# Exploring a minibinder interface on a RelE/ParE family toxin

The target is a RelE/ParE family toxin from a type II toxin-antitoxin system of Hymenobacter: MSDSNGQIRSLKIYGDEFWTFYNKQNQKIQDRILWTFRLIREIPVVPEKYLKHLTGTVGLYEIRISAGSDIFRIFCFFDEGRLVIVLNGFQKKTQKTPPNEIERAERLRKQYYEDKAK

The starting design is a 79-residue minibinder: DLDKIRLSDKQLRSILNYFRELKRDLARRKAAKKGDDADAAELIDPREFVIKSVKRQMKALYHQIKDKKLKAEYAEALQ

The predicted pose of the binder on its target:
């Protein structure tokens, strides 16, 4: 029912902002993103190295990706337990998560639930 | 808590297949590793970390497996 392929979780890309980010990345980063998405679908407990609650938010998580010194974050949240809603992504260029990316993720989450309620 | 997580036989098999794939991919990368410059900054291959994590989780899930064939495959893979 929830996992016709036997996966623990499903991922759903909401809107176009993630794809805009993804399509700007080189093949190596794209492959690393997809590899990380796969482990999130397959592993019962995802290590915090790859998926972690975003401190200071209610229910917002970051998917954590690195390639050498390049650091990327992809914001997501969980809907109904095992569905991961992927929102926006960005390259982390400082130690601090940009507040505008958090605001964007919160806006997208609100829009998702408004759309779902229709 | 893995002890409280109940998975279907299909889900348990998917984890096994993923674990086997990770090990094969790691072996292939080690055999072919020559100019992997992006991973040169890492002390441990990310696949090694994930393999260890998945193996630990599979050990915790082992006792809930009811299908005898699947349970035997887990035991073999966990050796």
């Amino acid at each position: 029912m929830s996992d016709s392929n036997g996966q623990i979780r499903s991922l759903k890309i909401y809107g176009d902002e993630f794809w805009t980010f993804y399509n700007k990345q080189n093949q190596k980063i794209q492959d690393r993103i997809l590899w990380t998405f796969r482990l999130i679908r397959e592993i019962p407990v995802v290590p915090e190295k790859y998926l972690k609650h975003l401190t200071g938010t209610v229910g917002l998580y970051e998917i954590r990706i690195s390639a050498g010194s390049d650091i990327f974050r992809i914001f997501c949240f969980f809907d109904e337990g095992r569905l991961v809603i992927v929102l926006n992504g960005f390259q982390k260029k400082t130690q601090k998560t940009p507040p505008n990316e958090i605001e964007r993720a919160e806006r997208l989450r609100k829009q998702y639930y408004e759309d779902k309620a229709k | 808590d893995l002890d409280k997580i109940r998975l279907s036989d299909k889900q348990l098999r998917s984890i096994l297949n993923y674990f086997r794939e990770l090990k094969r991919d790691l072996a292939r990368r080690k055999a072919a590793k020559k100019g992997d410059d992006a991973d040169a900054a890492e002390l441990i291959d990310p696949r090694e970390f994930v393999i260890k994590s998945v193996k630990r989780q599979m050990k915790a899930l082992y006792h809930q497996i009811k299908d005898k064939k699947l349970k035997a495959e887990y035991a073999e893979a966990l050796q």

The site combines a target helix bearing Trp35, Arg38, Leu39 and Glu42 with two loop regions, one around Gly6 and Ile8 and one running from Ile43 to Tyr50. The binder meets it with two helices and an N-terminal loop. All structures and binding outcomes here are computed, with no measured affinities behind them. Each mutant is made from, and compared with, the best design so far, called the working design.

## 1. Arg6 to Tyr and Asp39 to Phe

Neither binder residue, Arg6 in the opening loop or Asp39 in helix 2, touches the target steadily. The mutant is predicted to bind much more weakly. No reliable bound arrangement emerges, so the contacts cannot explain the loss.

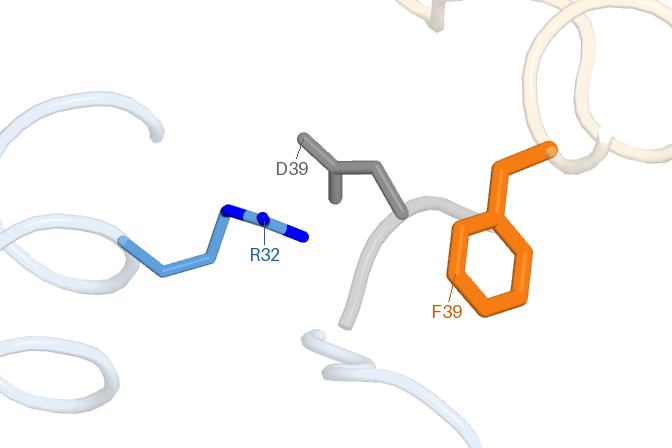
Asp39 to Phe, overlaid on the earlier pose near target Arg32, with the old side chain gray, the new one orange and the target blue. The close-ups each come from a single predicted structure, whose polar contacts are dashed; the text goes by what most predictions agree on, which may be fewer bonds.

## 2. Phe49 to Asn

Phe49, in binder helix 2, rests against target Pro47, Lys49 and Tyr50. Weaker binding is predicted for the mutant. Asn49 only grazes Lys49, probably because a small polar amide cannot cover this patch as an aromatic ring does.

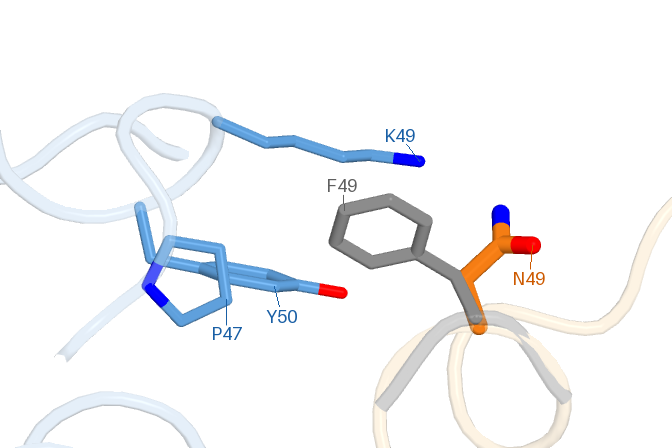
Phe49 to Asn beside target Pro47, Lys49 and Tyr50.

## 3. Leu7 to Arg and Ile15 to Phe

The binder's loop residue Leu7 contacts target Ile8, while Ile15 in helix 1 meets target Pro44. This pair is predicted to bind far more weakly. The model finds no convincing placement. A charge beside Ile8 or a bulky ring beside Pro44 could each be responsible.

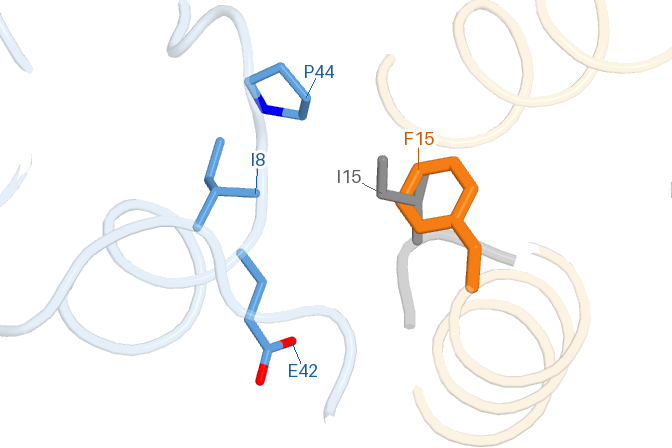
Ile15 to Phe with target Ile8, Glu42 and Pro44.

## 4. Ala38 to Leu

Ala38, in binder helix 2, has no lasting target contact. Predicted binding is essentially unchanged. Leu38 makes none either, so the extra hydrophobic bulk apparently goes unused, and alanine stays.

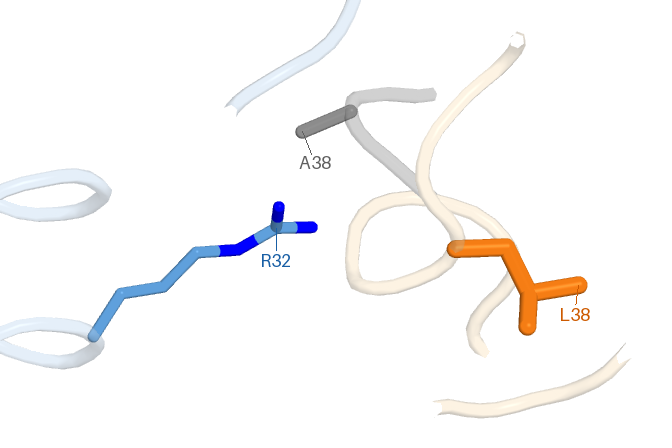
Ala38 to Leu near target Arg32, with the old binder overlaid on the new pose.

## 5. Gln57 to Asn

Gln57, in binder helix 2, lies against target Val45 and hydrogen-bonds to its backbone. The mutant is predicted to bind much more weakly, and its position on the target becomes uncertain. Asparagine keeps the amide but is one methylene shorter, so it plausibly cannot reach that backbone.

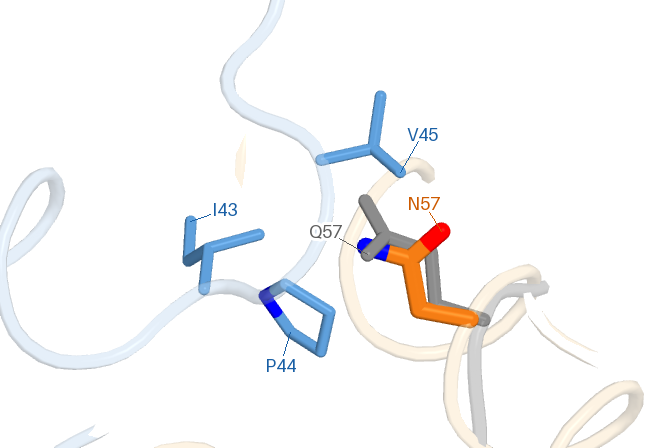
Gln57 to Asn, overlaid on the earlier pose, with target Ile43, Pro44 and Val45.

## 6. Asp36 to Glu

Asp36 sits in a binder loop without steady target contact. The prediction is for far weaker binding. Glu36 gains no partner, and the binder shifts on the target. The contacts do not explain why so conservative a mutation costs so much.

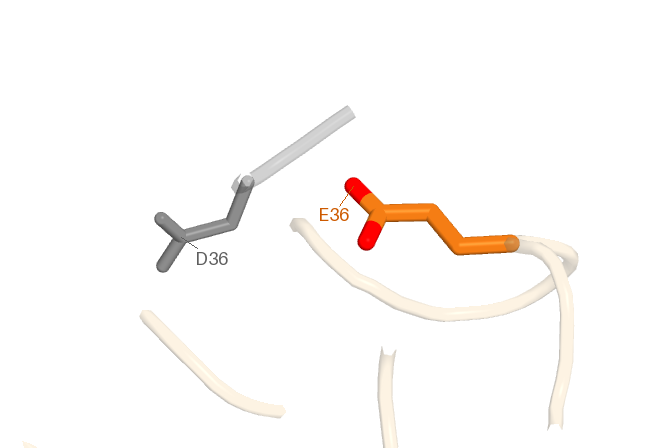
Asp36 to Glu, with the old binder overlaid on the new pose and no target residue close enough to draw.

## 7. Ser14 to Arg and Leu43 to Gln

Ser14, in binder helix 1, touches target Gly6 and hydrogen-bonds to target Glu42. Leu43, in helix 2, has no steady contact. The mutant is predicted to bind more tightly and becomes the working design.

Arg14 forms a salt bridge with target Glu42, hydrogen-bonds to the Asn5 backbone and lies along Gly6 and Gln7, though it approaches the like-charged Arg38. Gln43 stays unengaged. Arginine's reach and charge are the likelier explanation, but the mutations are not separated here.

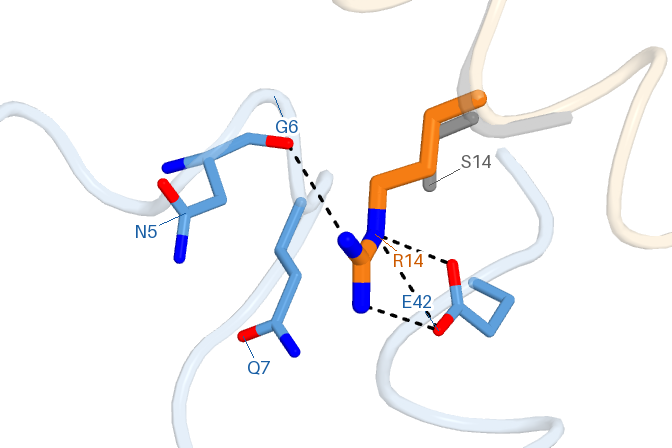
Ser14 to Arg among target Asn5, Gly6, Gln7 and Glu42.

## 8. Glu21 to Lys and Leu22 to Pro

In binder helix 1, Glu21 forms a salt bridge with target Arg38, and Leu22 brushes target Trp35. Together the mutations are predicted to weaken binding greatly. Neither new residue holds a contact, and binder Tyr18 loses target Glu42, despite some gains elsewhere. Lysine reverses a complementary charge and proline tends to disrupt helices, so either could contribute.

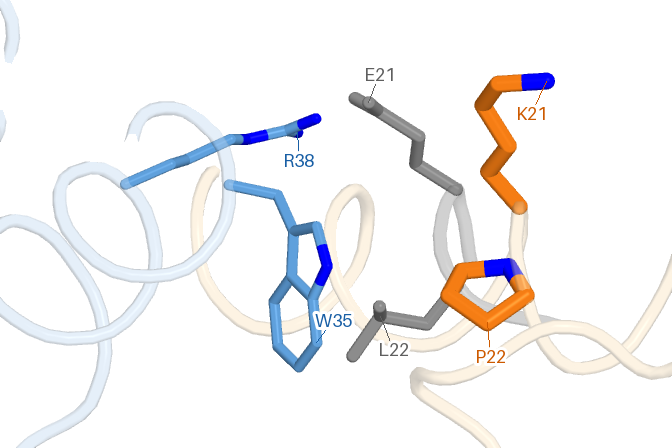
Glu21 to Lys and Leu22 to Pro near target Trp35 and Arg38.

## 9. Gln11 to Val and Tyr18 to Phe

Both lie in binder helix 1, where Gln11 touches target Gly6 and Ile8, and Tyr18 covers target Arg38, Leu39, Glu42 and Ile43. The mutant is predicted to bind much more weakly. Both replacements keep those partners, but binder Leu7 loses target Ile8. The contacts alone do not account for so large a drop.

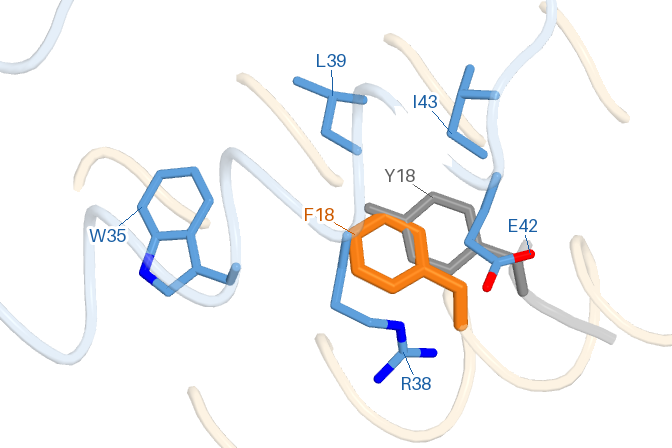
Tyr18 to Phe with target Trp35, Arg38, Leu39, Glu42 and Ile43.

## 10. Tyr18 to Arg and Val54 to Ile

Binder Tyr18 spans the target surface from Arg38 to Ile43, and Val54 in helix 2 also meets Ile43. Much weaker binding is predicted. Ile54 keeps its contact. Arg18 pairs with target Glu42, but sits against the positive Arg38 and gives up Leu39 and Ile43. Repulsion and lost hydrophobic coverage may outweigh the salt bridge, though Ile54 could also contribute.

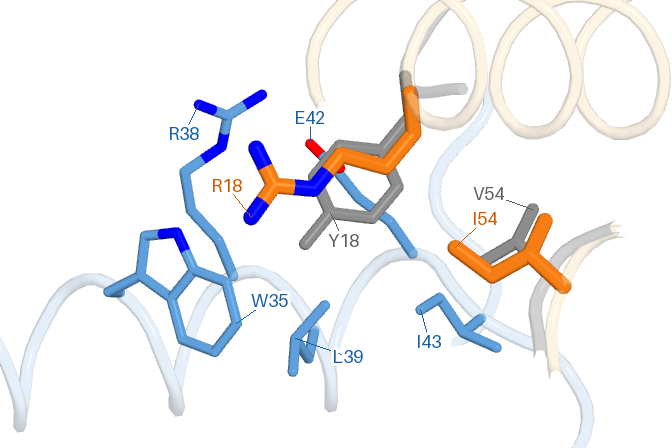
Tyr18 to Arg and Val54 to Ile with target Trp35, Arg38, Leu39, Glu42 and Ile43.

## 11. Arg14 to Gln

Binder Arg14 links target Glu42 to the loop from Asn5 to Gln7. With glutamine, the design is predicted to bind far more weakly. Gln14 keeps only the Gly6 contact and a hydrogen bond to Glu42, much as serine did. This suggests that arginine's charge and length matter more than its proximity to Arg38.

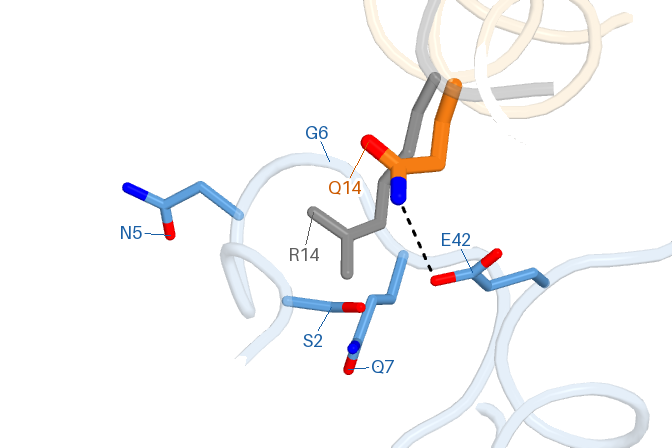
Arg14 to Gln with target Ser2, Asn5, Gly6, Gln7 and Glu42.

## 12. Lys10 to Glu and Gln11 to Leu

In binder helix 1, Lys10 rests on target Asn5 and Gly6, and Gln11 on Gly6 and Ile8. Predicted binding weakens sharply. Glu10 scarcely reaches Gly6. Leu11 adds target Gln7, but binder Arg14 loses that partner and Leu7 again loses Ile8. Either mutation may disturb the fit along this loop.

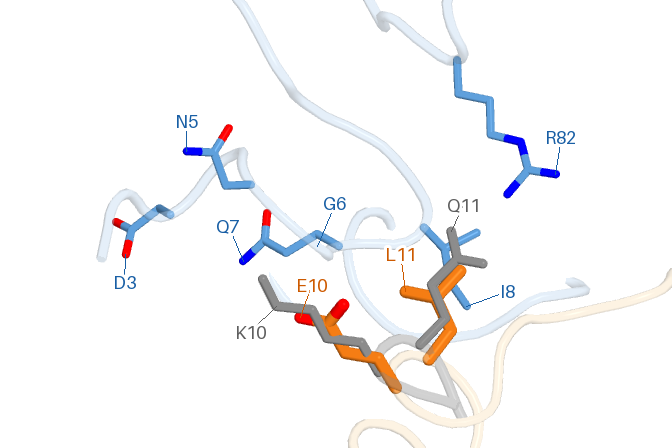
Lys10 to Glu and Gln11 to Leu with target Asp3, Asn5, Gly6, Gln7, Ile8 and Arg82.

## 13. Tyr18 to Phe

Binder Tyr18, which covers target Arg38, Leu39, Glu42 and Ile43, now changes alone. The mutant is predicted to bind about as tightly as the working design, which keeps tyrosine. Phe18 has the same partners, so the hydroxyl seems dispensable. That points to Val11, alone or in combination, as the problem in mutant 9.

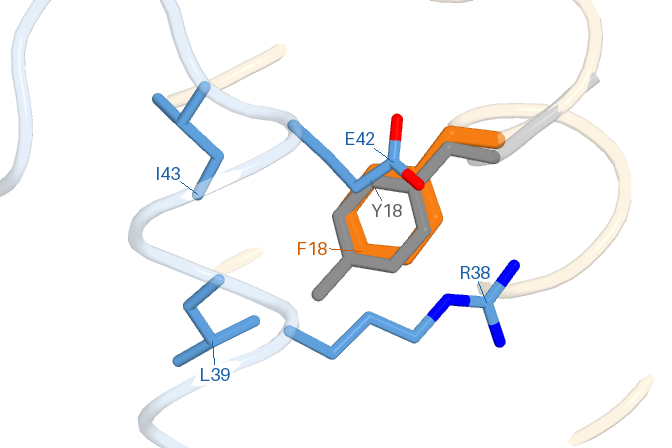
Tyr18 to Phe against target Arg38, Leu39, Glu42 and Ile43.

## 14. Asp45 to Glu

Asp45, in binder helix 2, has no steady partner on the target. Tighter binding is predicted, and Glu45 joins the working design. It forms a salt bridge with target Lys49, probably because the extra methylene brings its carboxylate within reach. Farther along the helix, binder Asp39 now pairs with target Arg32, which Gln43 also touches.

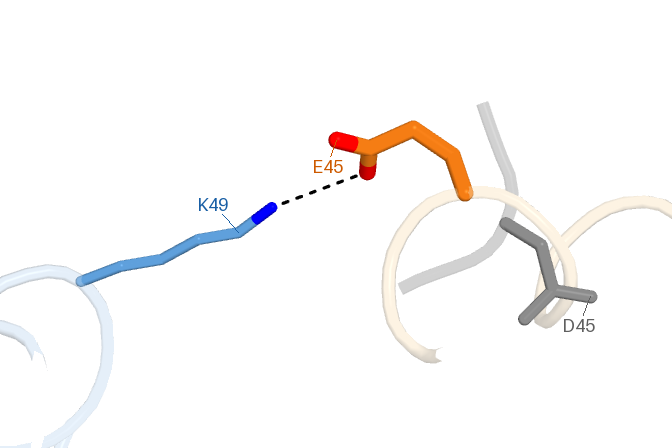
Asp45 to Glu beside target Lys49.

## 15. Tyr18 to Phe alongside Glu45

In the updated binder, Tyr18 still covers target Arg38, Leu39, Glu42 and Ile43. Swapping it leaves predicted binding about the same, and tyrosine is retained. Phe18 preserves those contacts, again suggesting that the ring does the work.

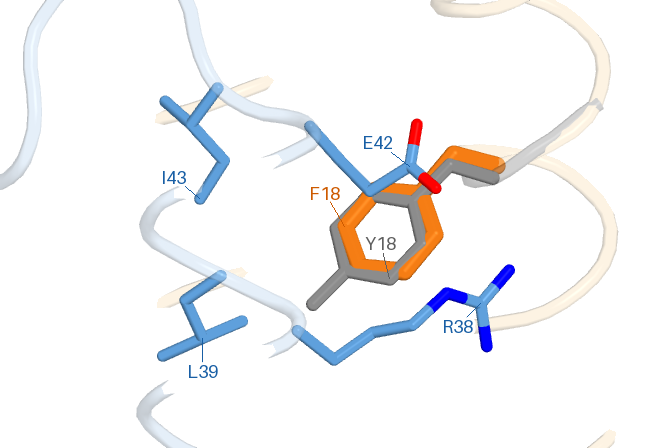
Tyr18 to Phe with target Arg38, Leu39, Glu42 and Ile43.

## 16. Leu22 to Trp

Leu22, in binder helix 1, only skims target Trp35. The mutant is predicted to bind more weakly. Trp22 reaches target Leu39 and Ile43, while binder Tyr18 loses both. The large indole appears to displace a useful neighbor rather than add coverage.

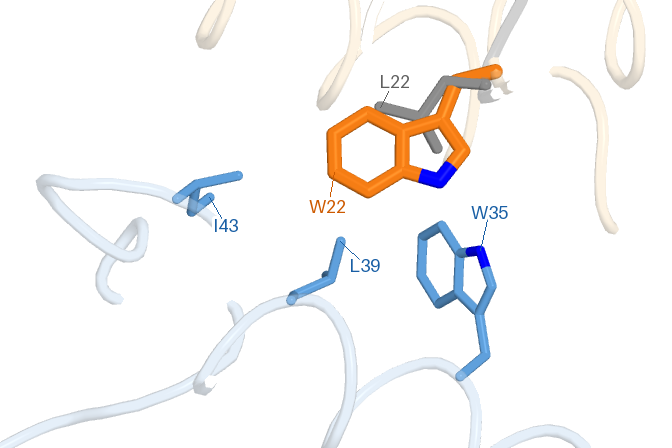
Leu22 to Trp near target Trp35, Leu39 and Ile43.

## What this target wants from a binder

The best design is mutant 14, carrying Ser14 to Arg, Leu43 to Gln and Asp45 to Glu: DLDKIRLSDKQLRRILNYFRELKRDLARRKAAKKGDDADAAEQIEPREFVIKSVKRQMKALYHQIKDKKLKAEYAEALQ

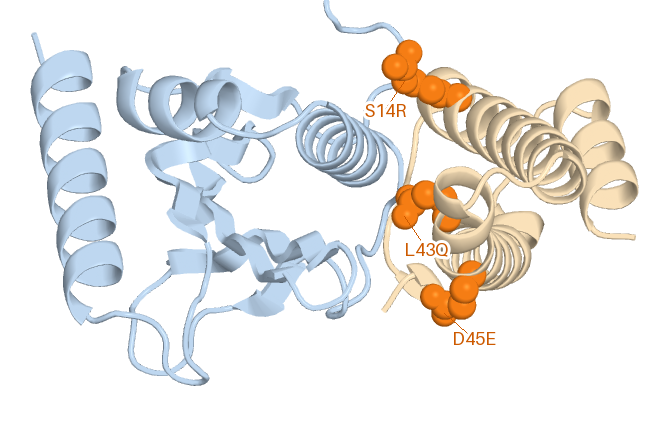
The final complex, with the target pale blue, the binder pale orange and side chains that differ from the start as orange spheres.

This design has a confidently modelled interface and is predicted to bind more tightly than the start.

The predictions favor aromatic rings at two binder positions: Tyr or Phe at 18, over target Leu39 and Ile43, and Phe at 49, against Pro47, Lys49 and Tyr50. They also favor polar side chains long enough to reach their partners: Arg14 for target Glu42, Glu45 for target Lys49 and Gln57 for the Val45 backbone.

Supporting contacts include binder Leu7 and Gln11 on target Ile8, Ile15 on Pro44, Glu21 with Arg38, and Asp39 and the binder's own Glu42 with Arg32. None of these positions is mutated alone, so their individual importance is less certain.

The predictions argue against shortening Arg14 or Gln57, making position 49 small and polar, or crowding Tyr18 with tryptophan at 22. Paired mutations also counsel caution with positive charge near target Arg38, proline in helix 1 and hydrophobic residues at 11. As binder Asp36 shows, even a position with no target contact may not be free to change.